Q: What is the target?

A: It is a RimJ/RimL family protein N-acetyltransferase from Actinomycetes, possibly a single domain of the full protein.

Q: And the site?

A: It spans strands bearing aromatic and polar side chains, neighboring helices, and several loops rich in acidic residues. All structures and binding effects here are computational estimates, untested by experiment.

Q: The target sequence is: MHDATDSDECDARFMPWPVIEPLVSERVTLEPLSLDHARPMVDVLSDPALHTFTGGEPPTLDTLSTRFAAQIRGPADGSQAWFNWIVRRHDTGALVGFVQATGESQGQDMLAEIAWVIDPAHQHQGFASEATASMIGWLHAQGVTRLTAHIHPEHTVSQRVAHRRGLRPTSSIEDGEVRWESPISSPTRTVTPPGR

The starting design, a 79-residue minibinder, is: MENLNKVMREMNRSFWFLKKPMLKPAKEALEYVEEQIEAVEKDGGLSPEAKEREMEILEEDKEELETFIRLVKEEFGEQ

Structure prediction before any mutation:
């Protein structure tokens, strides 16, 4: 006679992390990171303006291919998921940067840390705002309820993008970057009874 | 385990190499994974299927950390 532990908890409703998919918006497509992106992205990631503060050298095709393979593979146990998209503008077909999310479950909550970079050659045309809106819409559709980002306090363009997407800065600083967070929740009607 | 998850989360962004990554947390995470591999190998209480599953996960994460550390050293030097 089996004690009742083995029948009640077969729950087909458990939601694993989704498979990344292309996201199309008005002026850009977010293409899931693939090894075929490595060659054209060498030029994008070689822009000196992206490397002014790191002191690193532009990537070679070989090293970039190895990096992309690692990002595509991601952590093995499924406890978090790495989503990386290359941003392609429709009008010229050019690759203009990337957006990414790192999804993690905490209990029943799904959270994502997001980041984005648009090549300076393509900035100030709204691509970062459009691409992040597209990514965040997808993340919300997958059940993500909280977003975080880490943004340098002098990087005002990125701060405006985050603010437009609903994130707000916190007092937390990691490695010279301010942590930004989506609001935890709106006040619920049951949490704050009226007239108290 | 919490440190490993944090390092893996930060590695996704770090692979874009637009900010110099800190190697010490990744090296510590690699040591942790190596210790877990030894522990799983020695655990007589795991079924062969559970051991194989655990080892596959640990070895893939080890490879990911080793790749990251090697590429950071090649790009930015030791530290």
């Amino acid at each position: 006679m089996h004690d009742a532990t083995d029948s009640d908890e077969c729950d087909a409703r458990f939601m694993p992390w989704p498979v990344i998919e292309p996201l199309v918006s008005e002026r850009v497509t977010l293409e899931p990171l693939s090894l075929d992106h490595a060659r054209p992205m060498v030029d994008v990631l070689s822009d000196p303006a992206l490397h002014t503060f790191t002191g690193g050298e532009p990537p070679t095709l070989d090293t970039l291919s190895t990096r992309f393979a690692a990002q595509i593979r991601g952590p093995a146990d499924g406890s978090q998921a790495w989503f990386n998209w290359i941003v392609r503008r429709h009008d010229t077909g050019a690759l203009v940067g990337f957006v990414q999310a790192t999804g993690e479950s905490q209990g029943q909550d799904m959270l994502a840390e997001i980041a984005w970079v648009i090549d300076p050659a393509h900035q100030h045309q709204g691509f970062a705002s459009e691409a992040t809106a597209s990514m965040i819409g997808w993340l919300h559709a997958q059940g993500v309820t909280r977003l975080t980002a880490h943004i340098h306090p002098e990087h005002t363009v990125s701060q405006r993008v985050a603010h437009r997407r609903g994130l707000r800065p916190t007092s937390s600083i990691e490695d010279g970057e301010v942590r930004w967070e989506s609001p935890i929740s709106s006040p619920t009607r049951t949490v704050t009874p009226p007239g108290r | 385990m919490e440190n490993l998850n944090k390092v893996m989360r930060e590695m996704n962004r770090s692979f874009w190499f637009l900010k110099k990554p800190m190697l010490k947390p990744a090296k510590e995470a690699l040591e942790y994974v190596e210790e877990q591999i030894e522990a799983v190998e020695k655990d007589g209480g795991l079924s062969p299927e559970a051991k194989e599953r655990e080892m596959e996960i640990l070895e893939e994460d080890k490879e990911e950390l080793e790749t990251f550390i090697r590429l950071v050293k090649e790009e930015f030097g030791e530290q």

Each mutant carries binder substitutions and is compared with the reference, the best design so far. What do M8V and E75S do together?

A: They are predicted to weaken binding greatly. Met8, in the binder's first helix, rests on target Pro75, whereas the shorter valine only grazes Ser79, Gln80 and Trp82. In the third helix, Ser75 replaces Glu75's hydrogen bond to the target's Glu57 backbone with one between backbones. This mutant cannot separate the two effects.

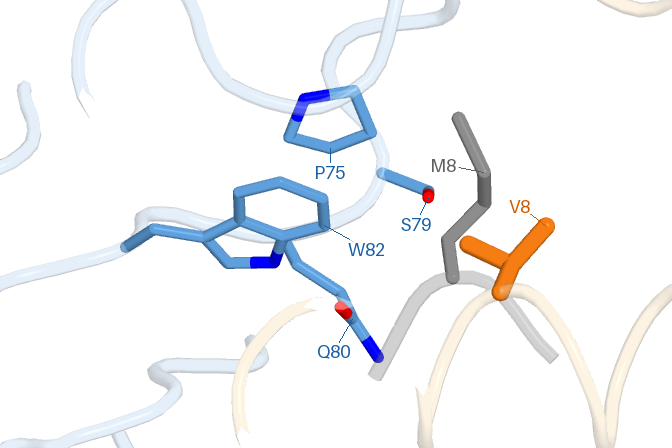
M8V is shown with target Pro75, Ser79, Gln80 and Trp82, with the old side chain gray, the new one orange and target residues blue. These views use one predicted model apiece and draw its polar contacts as dashes; the discussion ignores those that don't recur across predictions.

Q: What about F15E?

A: Predicted affinity is much lower. The binder's Phe15 lies against target Arg67, Ala70, Gln71 and Trp82. Glutamate keeps the backbone hydrogen bond to Arg67 and still touches it and Gln71, but loses Ala70 and Trp82. A charged side chain seems a poor replacement for the ring, even beside an arginine.

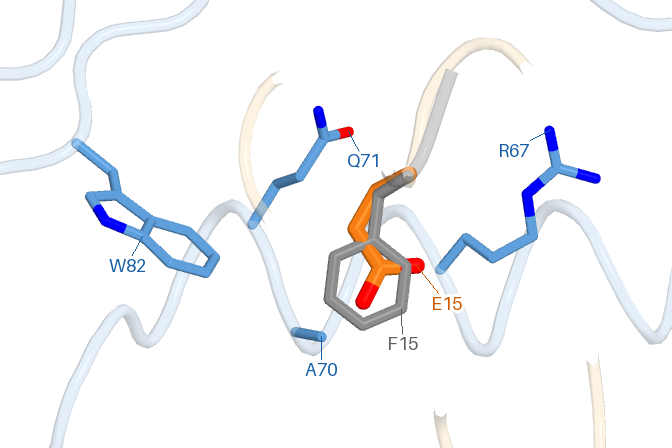
F15E is shown with target Arg67, Ala70, Gln71 and Trp82.

Q: How does F17W with I57M fare?

A: This mutant is less likely to bind, by the model. Tryptophan in the binder's loop leans on target Arg67 just as Phe17 does, so its bulk finds no new partner. In the third helix, Met57 keeps Ile57's contact with target Asp77 but loses Ala76. Either substitution could be responsible.

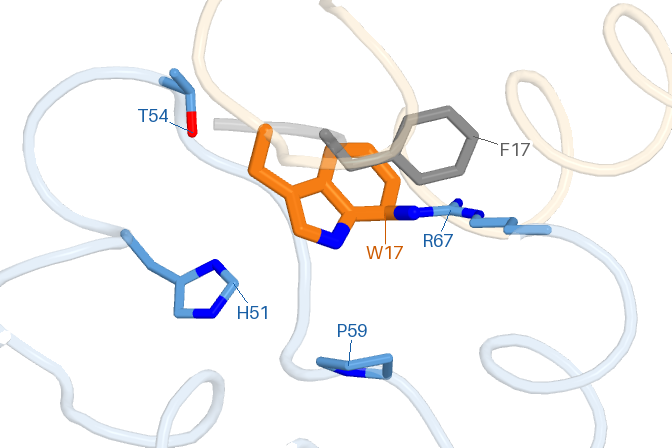
F17W is shown with target His51, Thr54, Pro59 and Arg67.

Q: What happens with M11A?

A: It is computed to be strongly unfavorable. Met11, in the first helix, covers part of target Trp82, and with alanine the binder has no reliable modeled placement. A methyl group probably cannot reach the ring as methionine does.

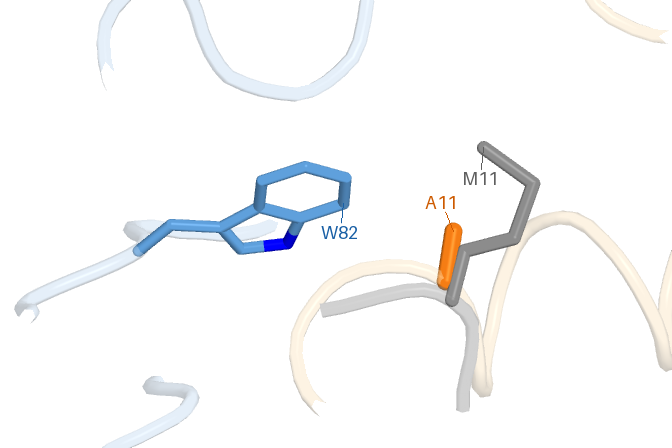
M11A is shown with target Trp82.

Q: And L71R?

A: By the model, binding is far less likely. Leu71, in the binder's third helix, nestles against target Thr66 and Arg67. The mutant's position on the target is uncertain, but placing a positive charge beside Arg67 is a plausible cause.

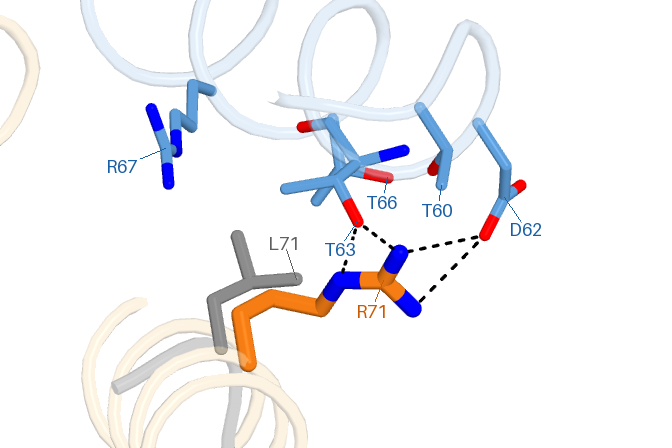
L71R is shown with target Thr60, Asp62, Thr63, Thr66 and Arg67.

Q: What comes of pairing M8I with W16L?

A: Predicted affinity is lower. The binder's Trp16 sits among target Leu45, Phe68, Gln71, Asn84, Ile86 and Phe98 and hydrogen-bonds to Asn84. Leucine is smaller and lacks the ring NH, and it touches only Phe98, Gln100 and Ala115. Ile8 also loses target Pro75 and merely brushes Gln80, so the cost cannot be assigned to either alone.

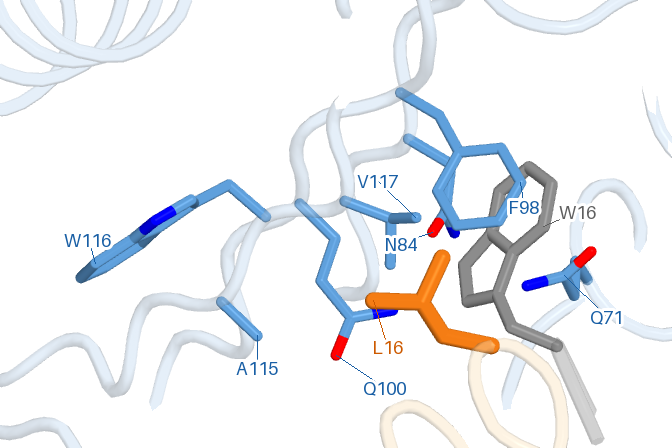
W16L is shown with target Gln71, Asn84, Phe98, Gln100, Ala115, Trp116 and Val117.

Q: What about N5R with K51R?

A: The pair is predicted to weaken binding sharply. Arg5, in the first helix, keeps Asn5's backbone hydrogen bond to target Gln80, and binder position 51 has no lasting target contact either way. The binder shifts, and its Asn12 and Arg13 lose interactions with target Gln100. The contacts at the substituted positions do not explain why.

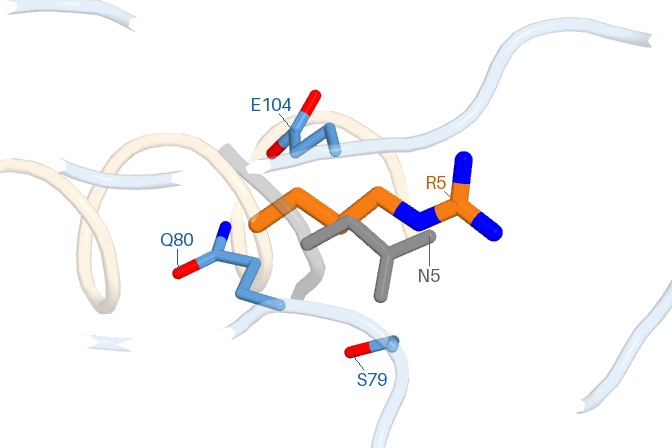
N5R is shown with target Ser79, Gln80 and Glu104.

Q: How does L71I compare?

A: It is computed to be unfavorable. Isoleucine retains target Arg67 but loses Thr66, and the binder's Met8 also slips off target Pro75. Since isoleucine is as hydrophobic as leucine, shape appears to matter here as well as charge.

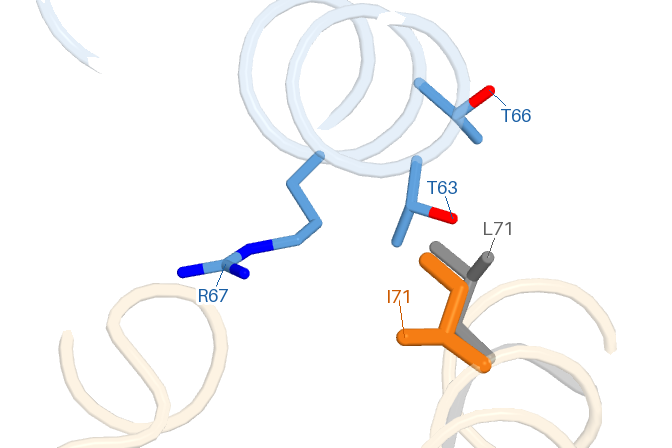
L71I is shown with target Thr63, Thr66 and Arg67.

Q: What does M8A do?

A: Predicted affinity falls steeply. Ala8 makes a backbone hydrogen bond to target Gln80 but no longer reaches Pro75, and the binder's Asn5 and Arg9 lose their own bonds to Gln80. A larger side chain may help seat this end of the helix.

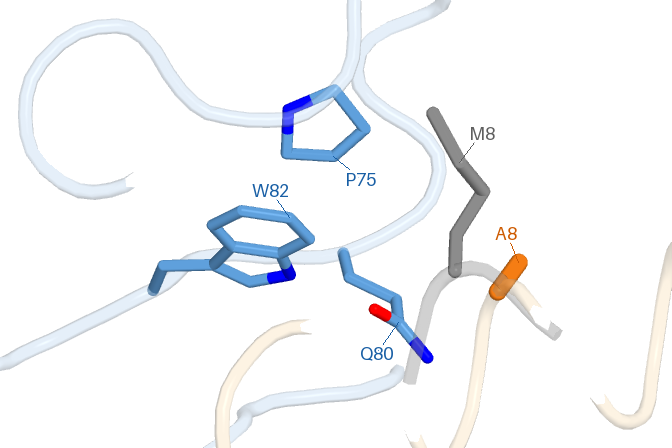
M8A is shown with target Pro75, Gln80 and Trp82.

Q: And N12F?

A: The model makes this mutant much less likely to bind. Asn12, in the first helix, touches target Trp82 and hydrogen-bonds to Asn84, Gln100, Thr102 and the Ala101 backbone. No dependable arrangement emerges with phenylalanine, whose ring cannot make those bonds and may crowd the space.

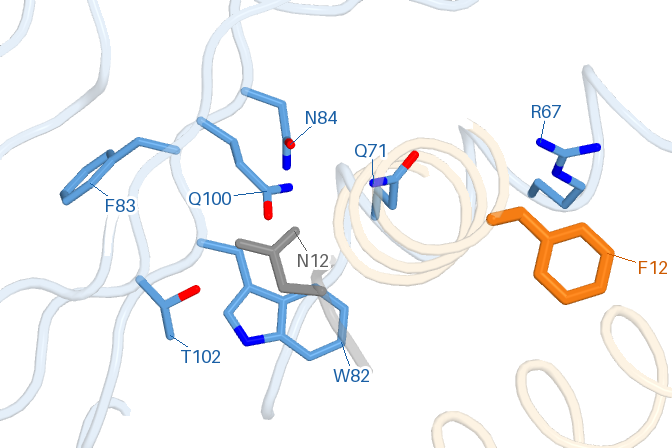
N12F, laid onto the reference's pose, is shown with target Arg67, Gln71, Trp82, Phe83, Asn84, Gln100 and Thr102.

Q: What is the effect of M11Q?

A: It is predicted to weaken binding severely, and the binder has no well-defined placement. Glutamine is about as long as methionine but ends in a polar amide. Together with the alanine result, this suggests that target Trp82 needs a partner that is both long and nonpolar.

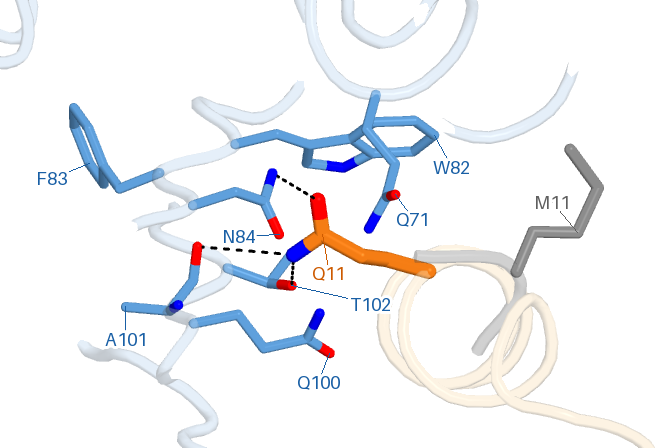
M11Q is shown with target Gln71, Trp82, Phe83, Asn84, Gln100, Ala101 and Thr102.

Q: What about M8V by itself?

A: Predicted affinity is lower, though by less than when it is paired with E75S. Valine again gives up target Pro75 for glancing contact with Ser79, Gln80 and Trp82. As with alanine, insufficient reach is a reasonable explanation.

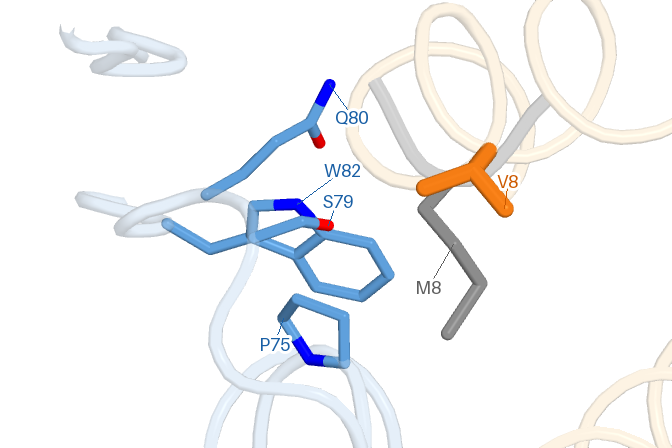
M8V is shown with target Pro75, Ser79, Gln80 and Trp82.

Q: How do R9S and R13D fare together?

A: They are computed to be highly unfavorable, leaving the binder's placement unresolved. In the reference's first helix, Arg9 forms salt bridges with target Glu104 and Glu113, and Arg13 with Glu177. The mutant removes both positive charges and adds a negative one, which probably suits this acidic patch badly. The individual shares are unknown.

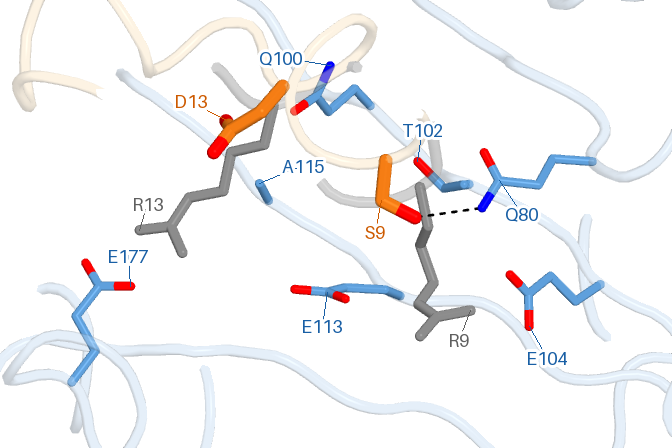
R9S and R13D are shown with target Gln80, Gln100, Thr102, Glu104, Glu113, Ala115 and Glu177.

Q: And T67V?

A: Predicted affinity is essentially unchanged, so the reference stays. The binder's Thr67, in the third helix, only skims target Thr66, and valine skims Thr66, Ala70 and Arg73. Exchanging a hydroxyl for a methyl apparently matters little with such light contact.

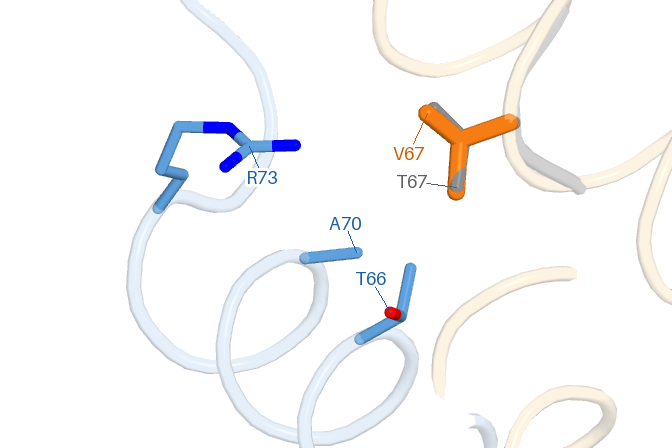
T67V is shown with target Thr66, Ala70 and Arg73.

Q: What does N12G do?

A: Binding is far less likely, by the model, and no trustworthy pose results. Glycine removes the amide that bonds to the target's strands and may also loosen the helix. Since both a large ring and no side chain fare poorly, asparagine's polar fit is probably what counts.

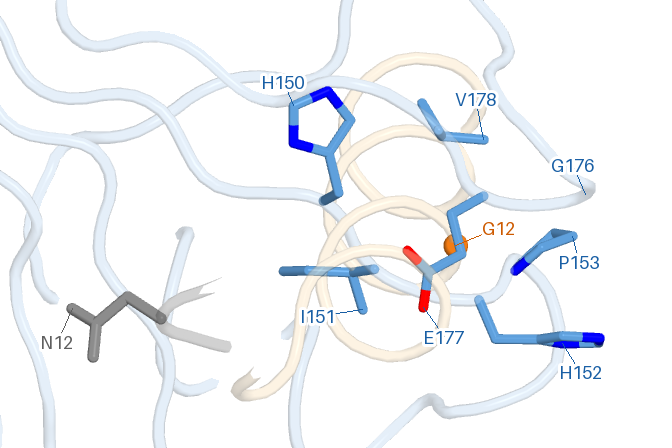
N12G, laid onto the reference's pose, is shown with target His150, Ile151, His152, Pro153, Gly176, Glu177 and Val178.

Q: What about E75S by itself?

A: It is predicted to strengthen binding, and this mutant becomes the reference. Ser75 only brushes target Gly56 and Glu57, giving up Glu75's backbone-directed hydrogen bond. Elsewhere, binder Trp16 gains target Leu33, and binder Phe17 moves from Arg67 to Leu45. Removing a negative charge near Glu57 may help, although any benefit depends on context: with M8V, the same substitution does worse than M8V alone.

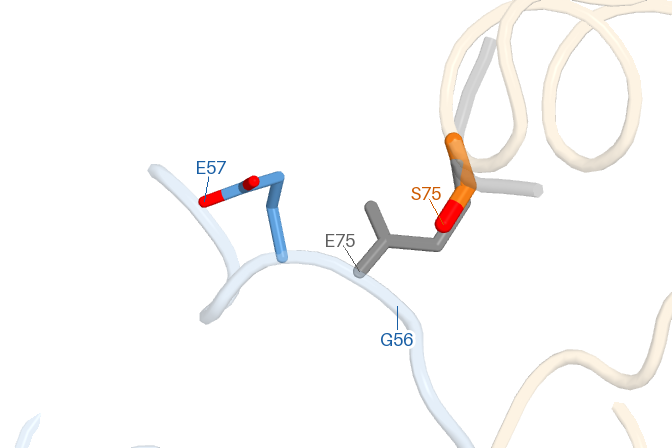
E75S is shown with target Gly56 and Glu57.

Q: On that reference, what do M8F and E64L do?

A: Predicted affinity is higher, and both are kept. In the third helix, Leu64 gives up Glu64's salt bridge with target Arg73 and hydrogen bond to the Gly74 backbone. It keeps contact with Ala70 and Gly74 and adds Pro75 and Trp82. Phe8 stays on Pro75 but lacks the Trp82 contact that Met8 has in this reference. Better nonpolar coverage may outweigh the lost polar bonds, but neither substitution can be credited alone.

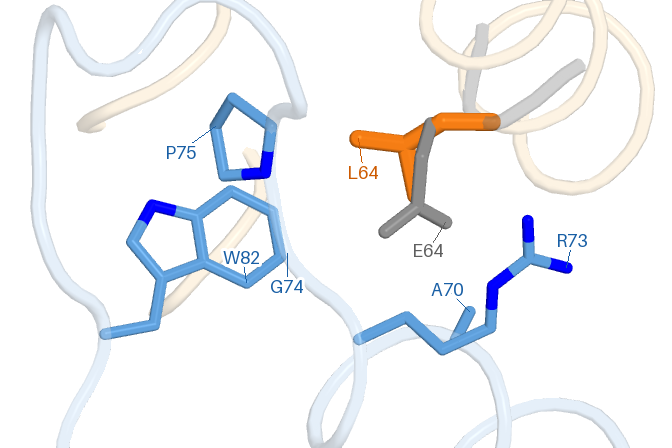
E64L is shown with target Ala70, Arg73, Gly74, Pro75 and Trp82.

Q: Which design is best overall?

A: The one carrying M8F, E64L and E75S. It has a confidently modeled interface and is predicted to be far more likely to bind than the start.

Its sequence is: MENLNKVFREMNRSFWFLKKPMLKPAKEALEYVEEQIEAVEKDGGLSPEAKEREMEILEEDKELLETFIRLVKESFGEQ

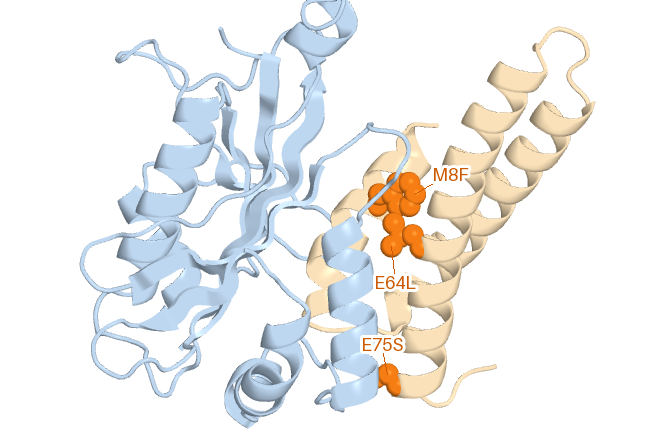
The final complex is shown with the target pale blue, the binder pale orange and side chains that differ from the start as orange spheres.

Q: What does this target want from a binder?

A: The predictions favor a first helix that carries most of the interface. It offers long, nonpolar Met11 and aromatic Phe15 to target Trp82, and Asn12 to the polar strand residues Asn84, Gln100 and Thr102. Binder position 8 seems to need enough reach for target Pro75, as methionine and phenylalanine have. The binder's Trp16 occupies a largely hydrophobic pocket, and its Arg9 and Arg13 face the target's glutamates, though the evidence for these comes only from paired substitutions.

In the binder's third helix, the predictions favor leucine at 71 against target Thr66 and Arg67, serine at 75 and, alongside Phe8, leucine at 64, while position 67 tolerates valine. They argue against small side chains at 8 or 11, glutamine at 11, glutamate at 15, phenylalanine or glycine at 12, arginine or isoleucine at 71, and removing the positive charge that faces the acidic patch.